# Mutations in a nanobody against a nuclear transport factor 2 family protein

The target is a nuclear transport factor 2 family protein from Mucilaginibacter.

Target sequence: MAEKLEFNCTQDDLQNLIKGNTLIADFLNDLFTEPAKYAQMCTALQSYHRNDGGSPEVHSFTIENTAFDANAMLGRFRCRFKVMYHYTCSDVHNTAGDTIDWTFKITHQTLQLTGEEVLERDGDEF

Starting nanobody, numbered sequentially along the chain: DVQLQESGGGLVQAGGSLRLSCAASGSILSFGMVGWWRQAPGKEREFVARIIGGGDIYLADSVKGRFTISIDSAENTLALQMNRLKPEDTAVYYCFAHRGSTYWGQGTQVTVSS

Structure prediction before any mutation:
Amino acid sequence: MAEKLEFNCTQDDLQNLIKGNTLIADFLNDLFTEPAKYAQMCTALQSYHRNDGGSPEVHSFTIENTAFDANAMLGRFRCRFKVMYHYTCSDVHNTAGDTIDWTFKITHQTLQLTGEEVLERDGDEF
Amino acid sequence: DVQLQESGGGLVQAGGSLRLSCAASGSILSFGMVGWWRQAPGKEREFVARIIGGGDIYLADSVKGRFTISIDSAENTLALQMNRLKPEDTAVYYCFAHRGSTYWGQGTQVTVSS
């Protein structure tokens, strides 16, 4: 399953990125200063863990390994995050680290993000 | 629900300093992201600074080198140290915290006179 997200950006922000006035890492960090967009990404990252049990939660992530090709209007980055698990019987909180690689395409002023596919070995194959 | 309360705003001359604080009803360290936004009269709100849970800090270009964001875990507060203030920094400053939902404070006025 690959998660998908879609965000808008302004024409000014896009032109600054294309012209090289803004580094791709700064462009992406600026995008995710919006709490609603940050929350949407946290939810998408959390969904990669929906079958783990333990009520997995993702409350934060950081961005690394950014790249952008202005000729193709394509880019990539990695989200690094922790998953918090809560087990009601023991009131134990466990955490695990994970990363999800994202690719994105910019069409006009829309960023279309696709998270890497992580295969699930249930349902469809049986 | 989470309650956030800002303090430390006021009137200061250009070049001066102010320190804002944001108190939270729950543990400030329990949030995935905490930070500050501001809104000047007649303008859209503007990002200022945030801290992500592991200590990753990001500041808007307009305040880099002048503002510092930090958490005081002993006092359970988020702070914004504002140095070399300019009239352009005049705004209502809002604390925010994110964990599942986003919570906002009521705001504190900062006025920088020339």

None of these binders was made or assayed, and all structures and effects on binding are computed predictions.

1. The first mutant combines I52G and D56S in the binder's CDR2, where Ile52 rests against target Tyr38 and Thr62, and Asp56 against Thr62. The pair is predicted to be strongly deleterious, and the starting design stays. No reliable pose emerges. Shortening both side chains probably removes packing, though their shares cannot be separated.

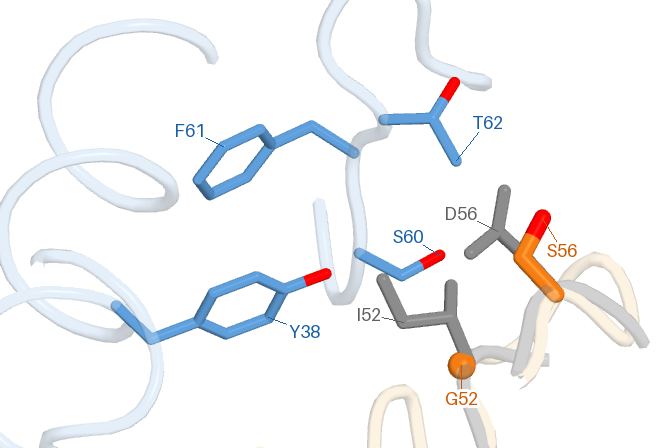
I52G and D56S superimposed on the earlier pose near target Tyr38 and Thr62, with old side chains gray, new ones orange and target residues blue. Each close-up shows one of several predicted models, with close polar atoms joined by dashes; a bond that most other predictions lack is treated as absent in the text.

2. G53D adds a side chain at a CDR2 position that has no persistent contact with the target. The mutation is predicted to be beneficial, and this becomes the best design so far. Asp53 forms a hydrogen bond with target Ser60, suggesting that a short polar group can reach a partner that glycine leaves unused.

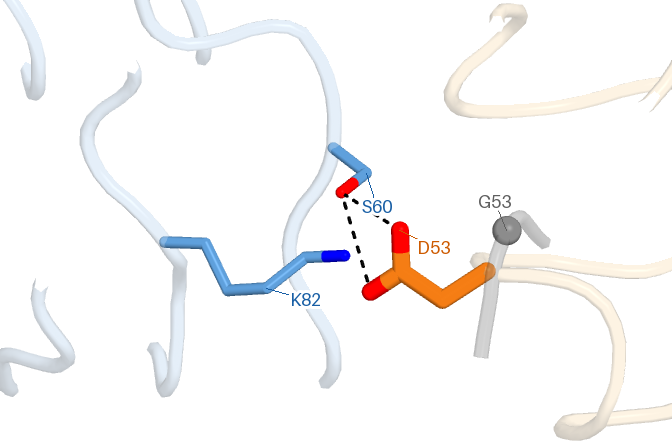
G53D with target Ser60 and Lys82.

3. Y58N replaces a CDR2 tyrosine that lies against target Asn29, Asp30 and Thr33 and hydrogen-bonds to Asp30 and the backbone of Asp26. The result is a large predicted loss. Asn58 makes no lasting contact, probably because it is too short to reach this helical patch. Binder Trp37 and Ile52 also lose packing, and new contacts from Arg50 and His98 do not compensate.

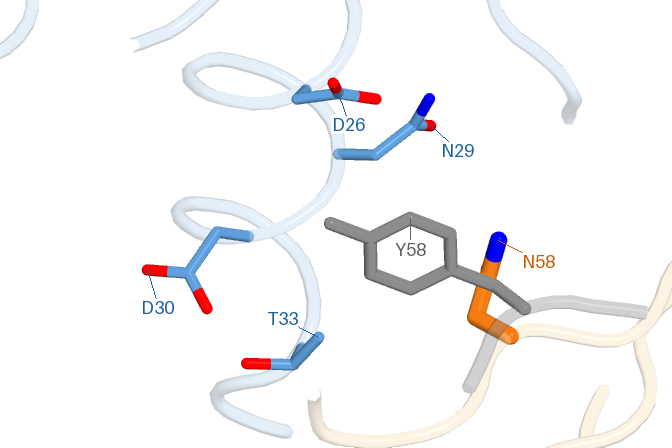
Y58N with target Asp26, Asn29, Asp30 and Thr33.

4. Y58P changes the same tyrosine, while R99S shortens a CDR3 arginine that leans on target His59. Together they are predicted to destabilize the complex severely, and the binder cannot be placed with confidence. Proline lacks tyrosine's reach and may distort the backbone, but serine could also contribute.

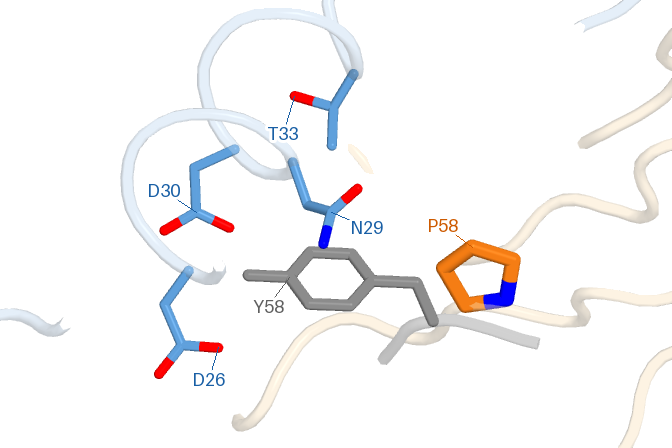
Y58P with target Asp26, Asn29, Asp30 and Thr33.

5. Y58R again exchanges the tyrosine beside target Asp26 and Asp30, and H98Y replaces a CDR3 histidine that touches target Tyr38 and Ala39. The predicted effect is positive, and both mutations are carried forward in the best design so far. Arg58 forms salt bridges with both aspartates and still contacts Asn29, while Tyr98 extends its packing to target Cys42 and His59. Binder Trp37 loses contact with target Thr33, as does Ile52 with Thr62. Either charge pairing or the larger ring could explain the gain; this mutant alone cannot distinguish them.

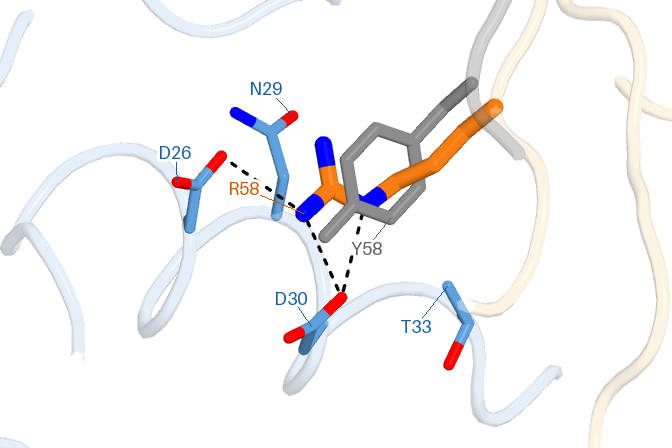
Y58R with target Asp26, Asn29, Asp30 and Thr33.

6. G32D alters a CDR1 glycine that only grazes target His59 and Ser60. It is predicted to be highly deleterious, and the modelled complex has no dependable pose. The glycine may leave necessary room beside this target loop, or permit a backbone shape that aspartate disfavors.

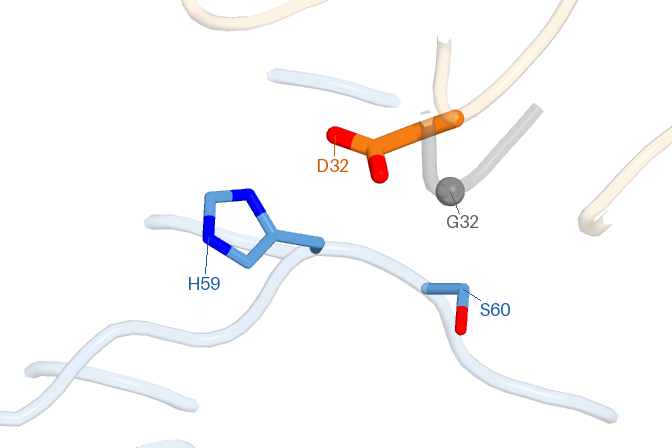
G32D with target His59 and Ser60.

7. R58Y restores tyrosine in place of the arginine paired with target Asp26 and Asp30. The reversion is predicted to be neutral, and Arg58 is retained. Tyr58 recovers its hydrogen bonds and packing, with small shifts in contacts elsewhere. Two different chemistries thus appear to serve this acidic patch about equally. The comparison also points to H98Y as the main source of the gain in mutant 5.

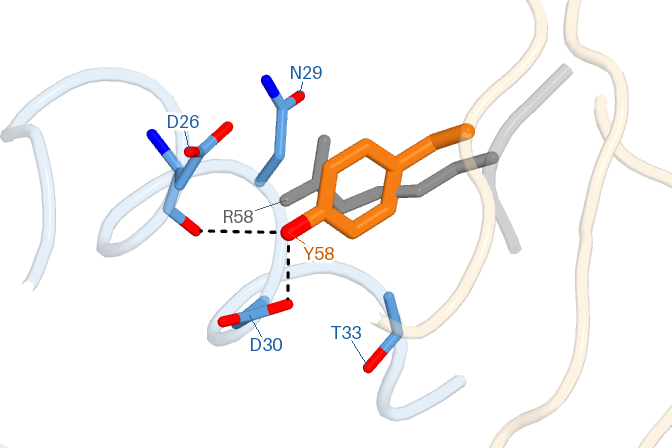
R58Y with target Asp26, Asn29, Asp30 and Thr33.

8. D56E lengthens the binder residue on target Thr62, and R58F replaces the arginine that bridges target Asp26 and Asp30. A large loss is predicted. Glu56 keeps its contact, and Phe58 lies on Asn29, Asp30 and Thr33 without polar bonds. The hydrogen bond from binder Asp53 to target Ser60 disappears too. Since phenylalanine is tyrosine without the hydroxyl, position 58 may need a hydrogen-bond donor, although D56E could share responsibility.

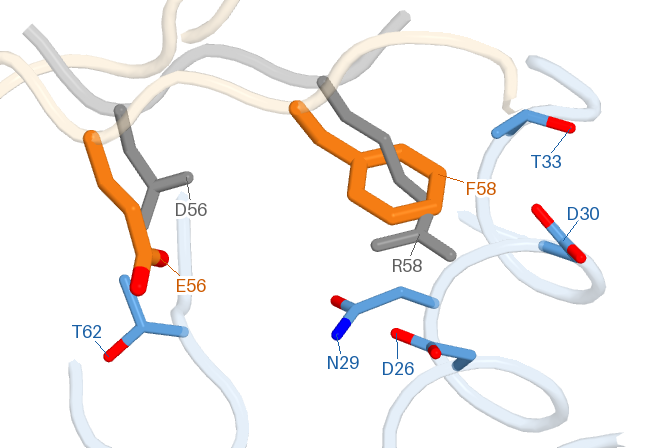
R58F and D56E with target Asp26, Asn29, Asp30, Thr33 and Thr62.

9. G32V puts a branched, nonpolar side chain on the binder glycine that brushes target His59 and Ser60. The predicted effect is strongly negative, with no well-defined pose. Because valine is uncharged, the loss with aspartate is unlikely to reflect charge alone.

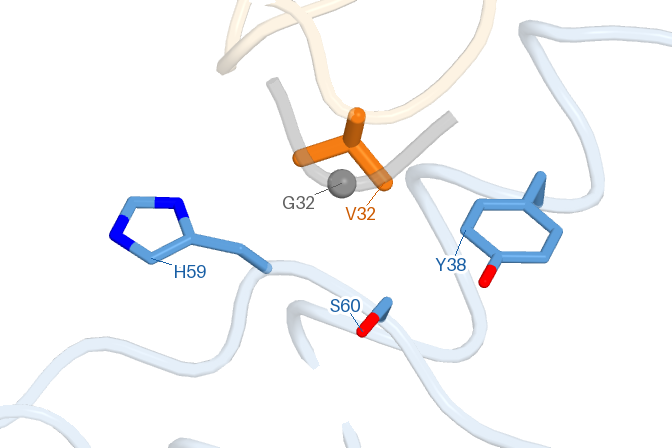
G32V with target Tyr38, His59 and Ser60.

10. D56Y changes the aspartate on target Thr62, and Y98F removes the hydroxyl from the ring that touches target Tyr38, Ala39, Cys42 and His59. The combination is predicted to be neutral and is not adopted. Both new residues keep their predecessors' contacts. Position 98 seems to work through its ring, and position 56 seems not to require a negative charge.

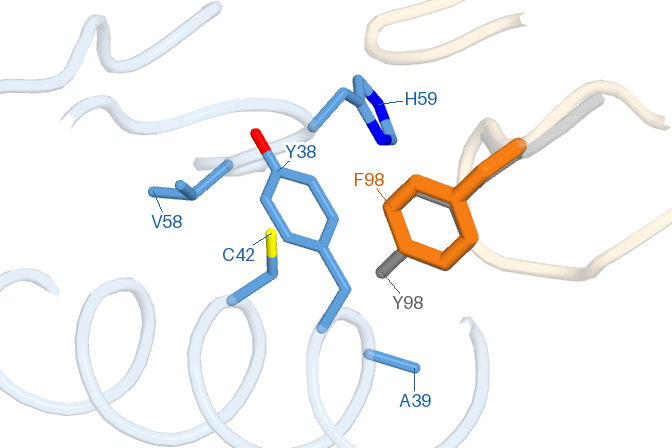
Y98F with target Tyr38, Ala39, Cys42 and His59.

11. G32R introduces a long, positive side chain at the CDR1 glycine next to target His59 and Ser60. It is predicted to destabilize the complex greatly, leaving the pose uncertain. Acidic, nonpolar and basic replacements have now fared alike, which suggests a constraint of space or backbone geometry.

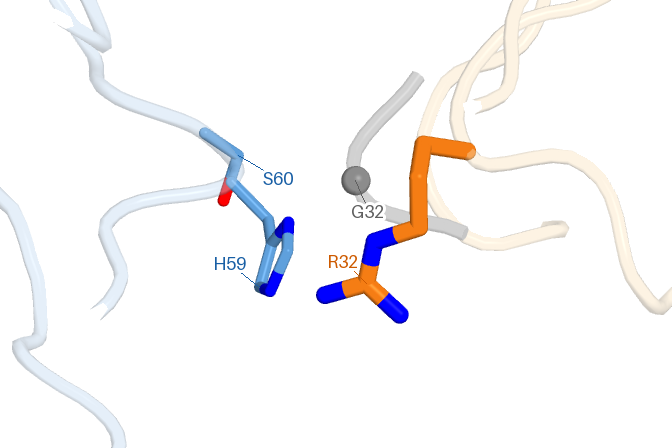
G32R with target His59 and Ser60.

12. G32N and G100A replace two binder glycines: Gly32, in slight contact with target His59 and Ser60, and Gly100 in CDR3, whose backbone hydrogen-bonds to His59. The predicted loss is large. Asn32 touches His59, but Ala100 has no stable contact, binder Tyr98 leaves Cys42 and His59, and Asp56 leaves Thr62. The earlier results make position 32 a likely cause, without excluding a cost from alanine.

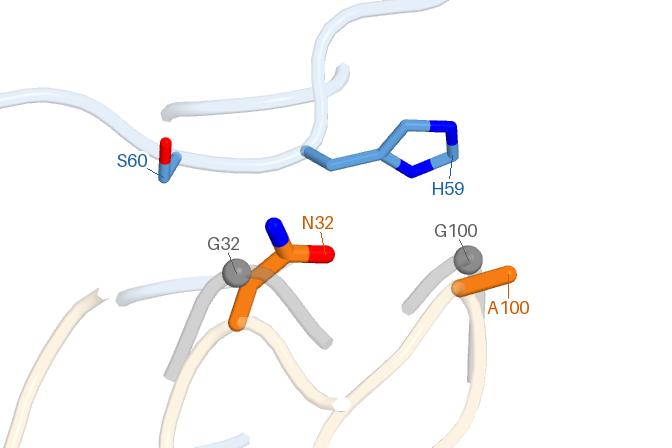
G32N and G100A with target His59 and Ser60.

13. F96T replaces a CDR3 ring resting on target Pro35, and Y98F again alters the tyrosine against target Tyr38, Ala39, Cys42 and His59. This mutant is predicted to be deleterious, though less so than the preceding one. Phe98 keeps all those contacts, whereas Thr96 no longer holds Pro35. As Y98F was tolerated in mutant 10, the likelier cause is the loss of aromatic packing on the proline.

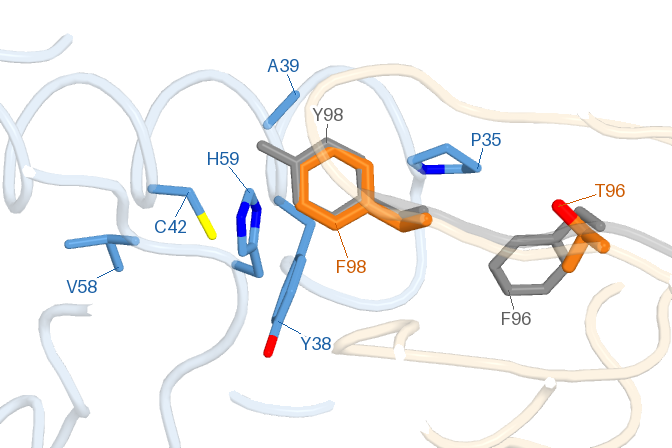
Y98F and F96T with target Pro35, Tyr38, Ala39, Cys42 and His59.

14. Y98W enlarges the binder ring lying between target His59 and the helix bearing Tyr38, Ala39 and Cys42. The effect is predicted to be sharply negative. Trp98 keeps the helix contacts and hydrogen-bonds to the backbone of His59, but no longer packs against that residue, and binder Gly100 loses its own bond to it. The indole may be too bulky to sit here without displacing CDR3.

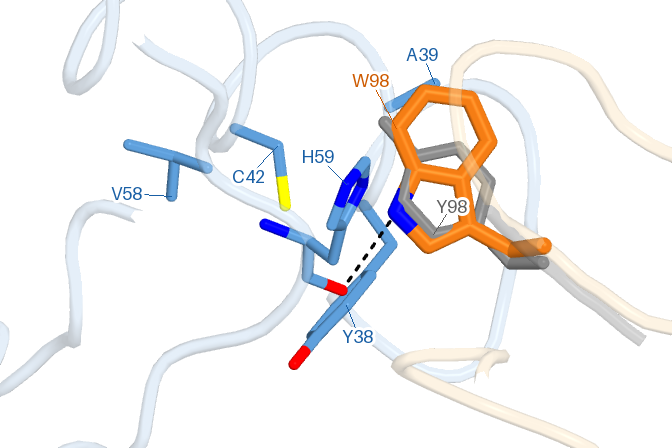
Y98W with target Tyr38, Ala39, Cys42 and His59.

15. R58G removes the side chain paired with target Asp26 and Asp30, while Y98R replaces the ring on target Tyr38, Ala39, Cys42 and His59. The pair is predicted to be severely deleterious and yields no trustworthy pose. Losing the salt bridges and placing a charge on a largely nonpolar patch are both plausible causes.

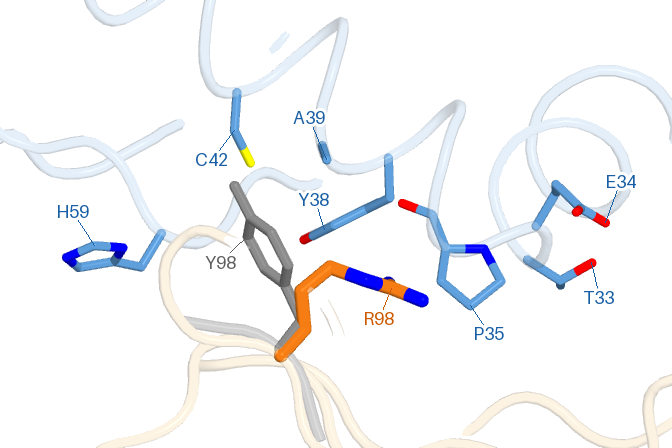
Y98R superimposed on the earlier pose near target Tyr38, Ala39, Cys42 and His59.

16. G100P replaces the CDR3 glycine whose backbone bonds to target His59. It brings a large predicted loss. Pro100 touches His59 without the hydrogen bond, and binder Asp56 loses target Thr62. Proline has no amide hydrogen and restricts the backbone, so it may impose an unsuitable shape on the loop.

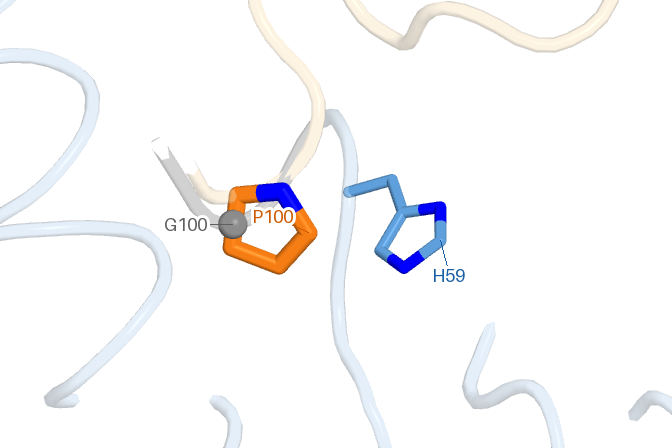
G100P with target His59.

17. D53Q changes the binder residue hydrogen-bonded to target Ser60, and G100L the one bonded to target His59. The predicted effect is neutral, and neither mutation is kept. Both bonds vanish, and Gln53 only skims His59 and Ser60. Binder Asp56 also loses Thr62, and Tyr98 loses His59. Leu100, however, packs against target Glu57 and His59, which may offset these losses. Glycine is therefore not indispensable at position 100, at least in this pairing.

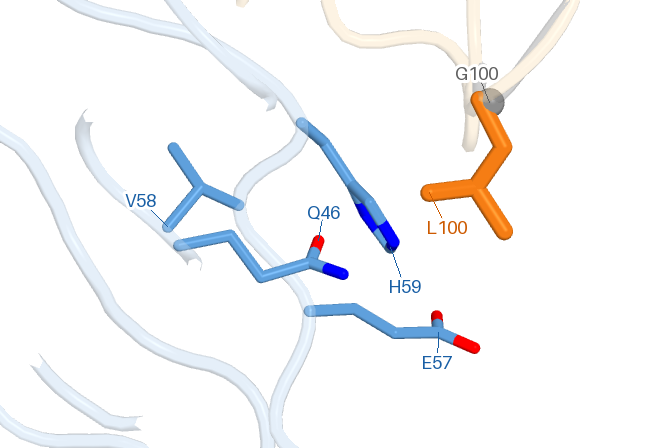
G100L with target Glu57, Val58 and His59.

18. G32D, at the glycine bordering target His59 and Ser60, is combined with Y98P, at the ring spanning target Tyr38, Ala39, Cys42 and His59. Marked destabilization of the complex is predicted. Asp32 contacts His59, but Pro98 hardly reaches the target and binder Gly100 loses its hydrogen bond. Binder Asp53 trades Ser60 for a salt bridge with target Lys82. G32D was already costly alone, so the proline's share is uncertain.

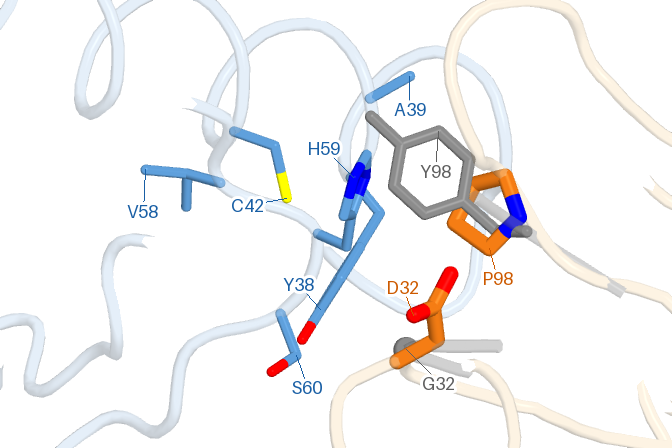
Y98P and G32D with target Tyr38, Ala39, Cys42, His59 and Ser60.

19. Y98L replaces that same CDR3 ring, and R99Q the neighboring arginine on target His59. The mutant is predicted to be strongly deleterious. Gln99 keeps its contact, while Leu98 touches target Pro35, Tyr38 and Ala39 but misses Cys42 and His59. The backbone bond from binder Gly100 is lost as well. Leucine may be too short to span the site, although R99Q is not tested separately.

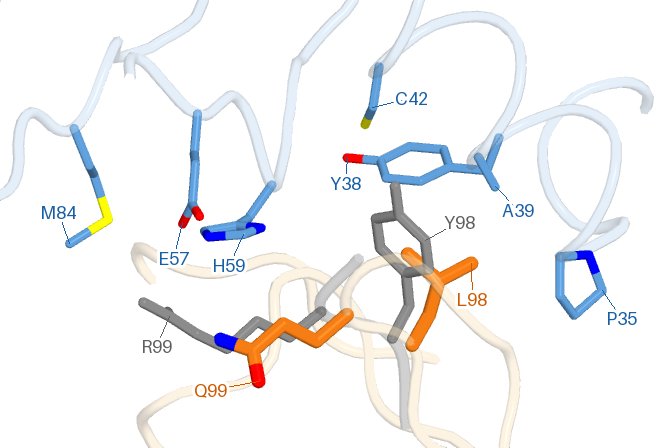
Y98L and R99Q with target Pro35, Tyr38, Ala39, Cys42 and His59.

The best design overall is mutant 5, which carries G53D, Y58R and H98Y. It shows a large predicted gain over the starting nanobody, and its interface is modelled with confidence.

Final sequence: DVQLQESGGGLVQAGGSLRLSCAASGSILSFGMVGWWRQAPGKEREFVARIIDGGDIRLADSVKGRFTISIDSAENTLALQMNRLKPEDTAVYYCFAYRGSTYWGQGTQVTVSS

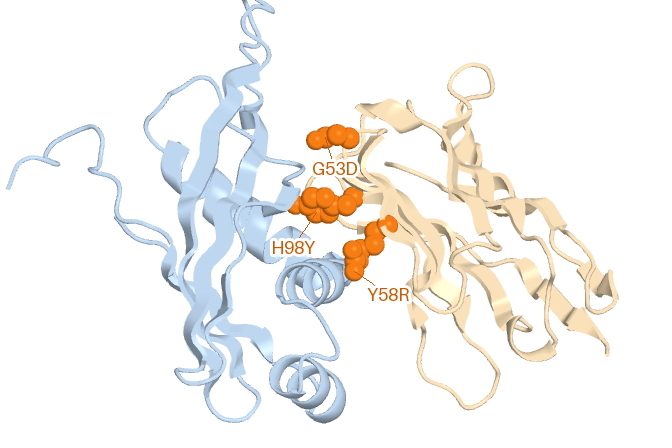
The final complex, with the target pale blue, the binder pale orange and side chains that differ from the start as orange spheres.

For this target, the predictions favor a six-membered aromatic ring at binder position 98, tyrosine or apparently phenylalanine, spanning target Tyr38, Ala39, Cys42 and His59. At position 58 they favor a long hydrogen-bond donor, arginine or tyrosine, directed at target Asp26 and Asp30. Aspartate at position 53 adds a bond to target Ser60, and phenylalanine at position 96 covers target Pro35.

The rest of the modelled interface is inherited from the start. Binder Trp37, Thr102 and Trp104 also surround target Pro35, Met33 and Ile52 meet Tyr38, Phe47 meets Thr33, and Arg45 pairs with Glu34. Of these, only Ile52 was varied, and never alone. Binder Asp56 rests on target Thr62, and Arg99 and Gly100 engage His59; positions 56 and 100 allow some paired substitutions.

The predictions argue for keeping glycine at binder position 32, and against a short side chain at 58, tryptophan at 98 and proline at 100. Nonaromatic residues at 98 and the shortening of Ile52 also look unfavorable, though that evidence comes only from double mutants.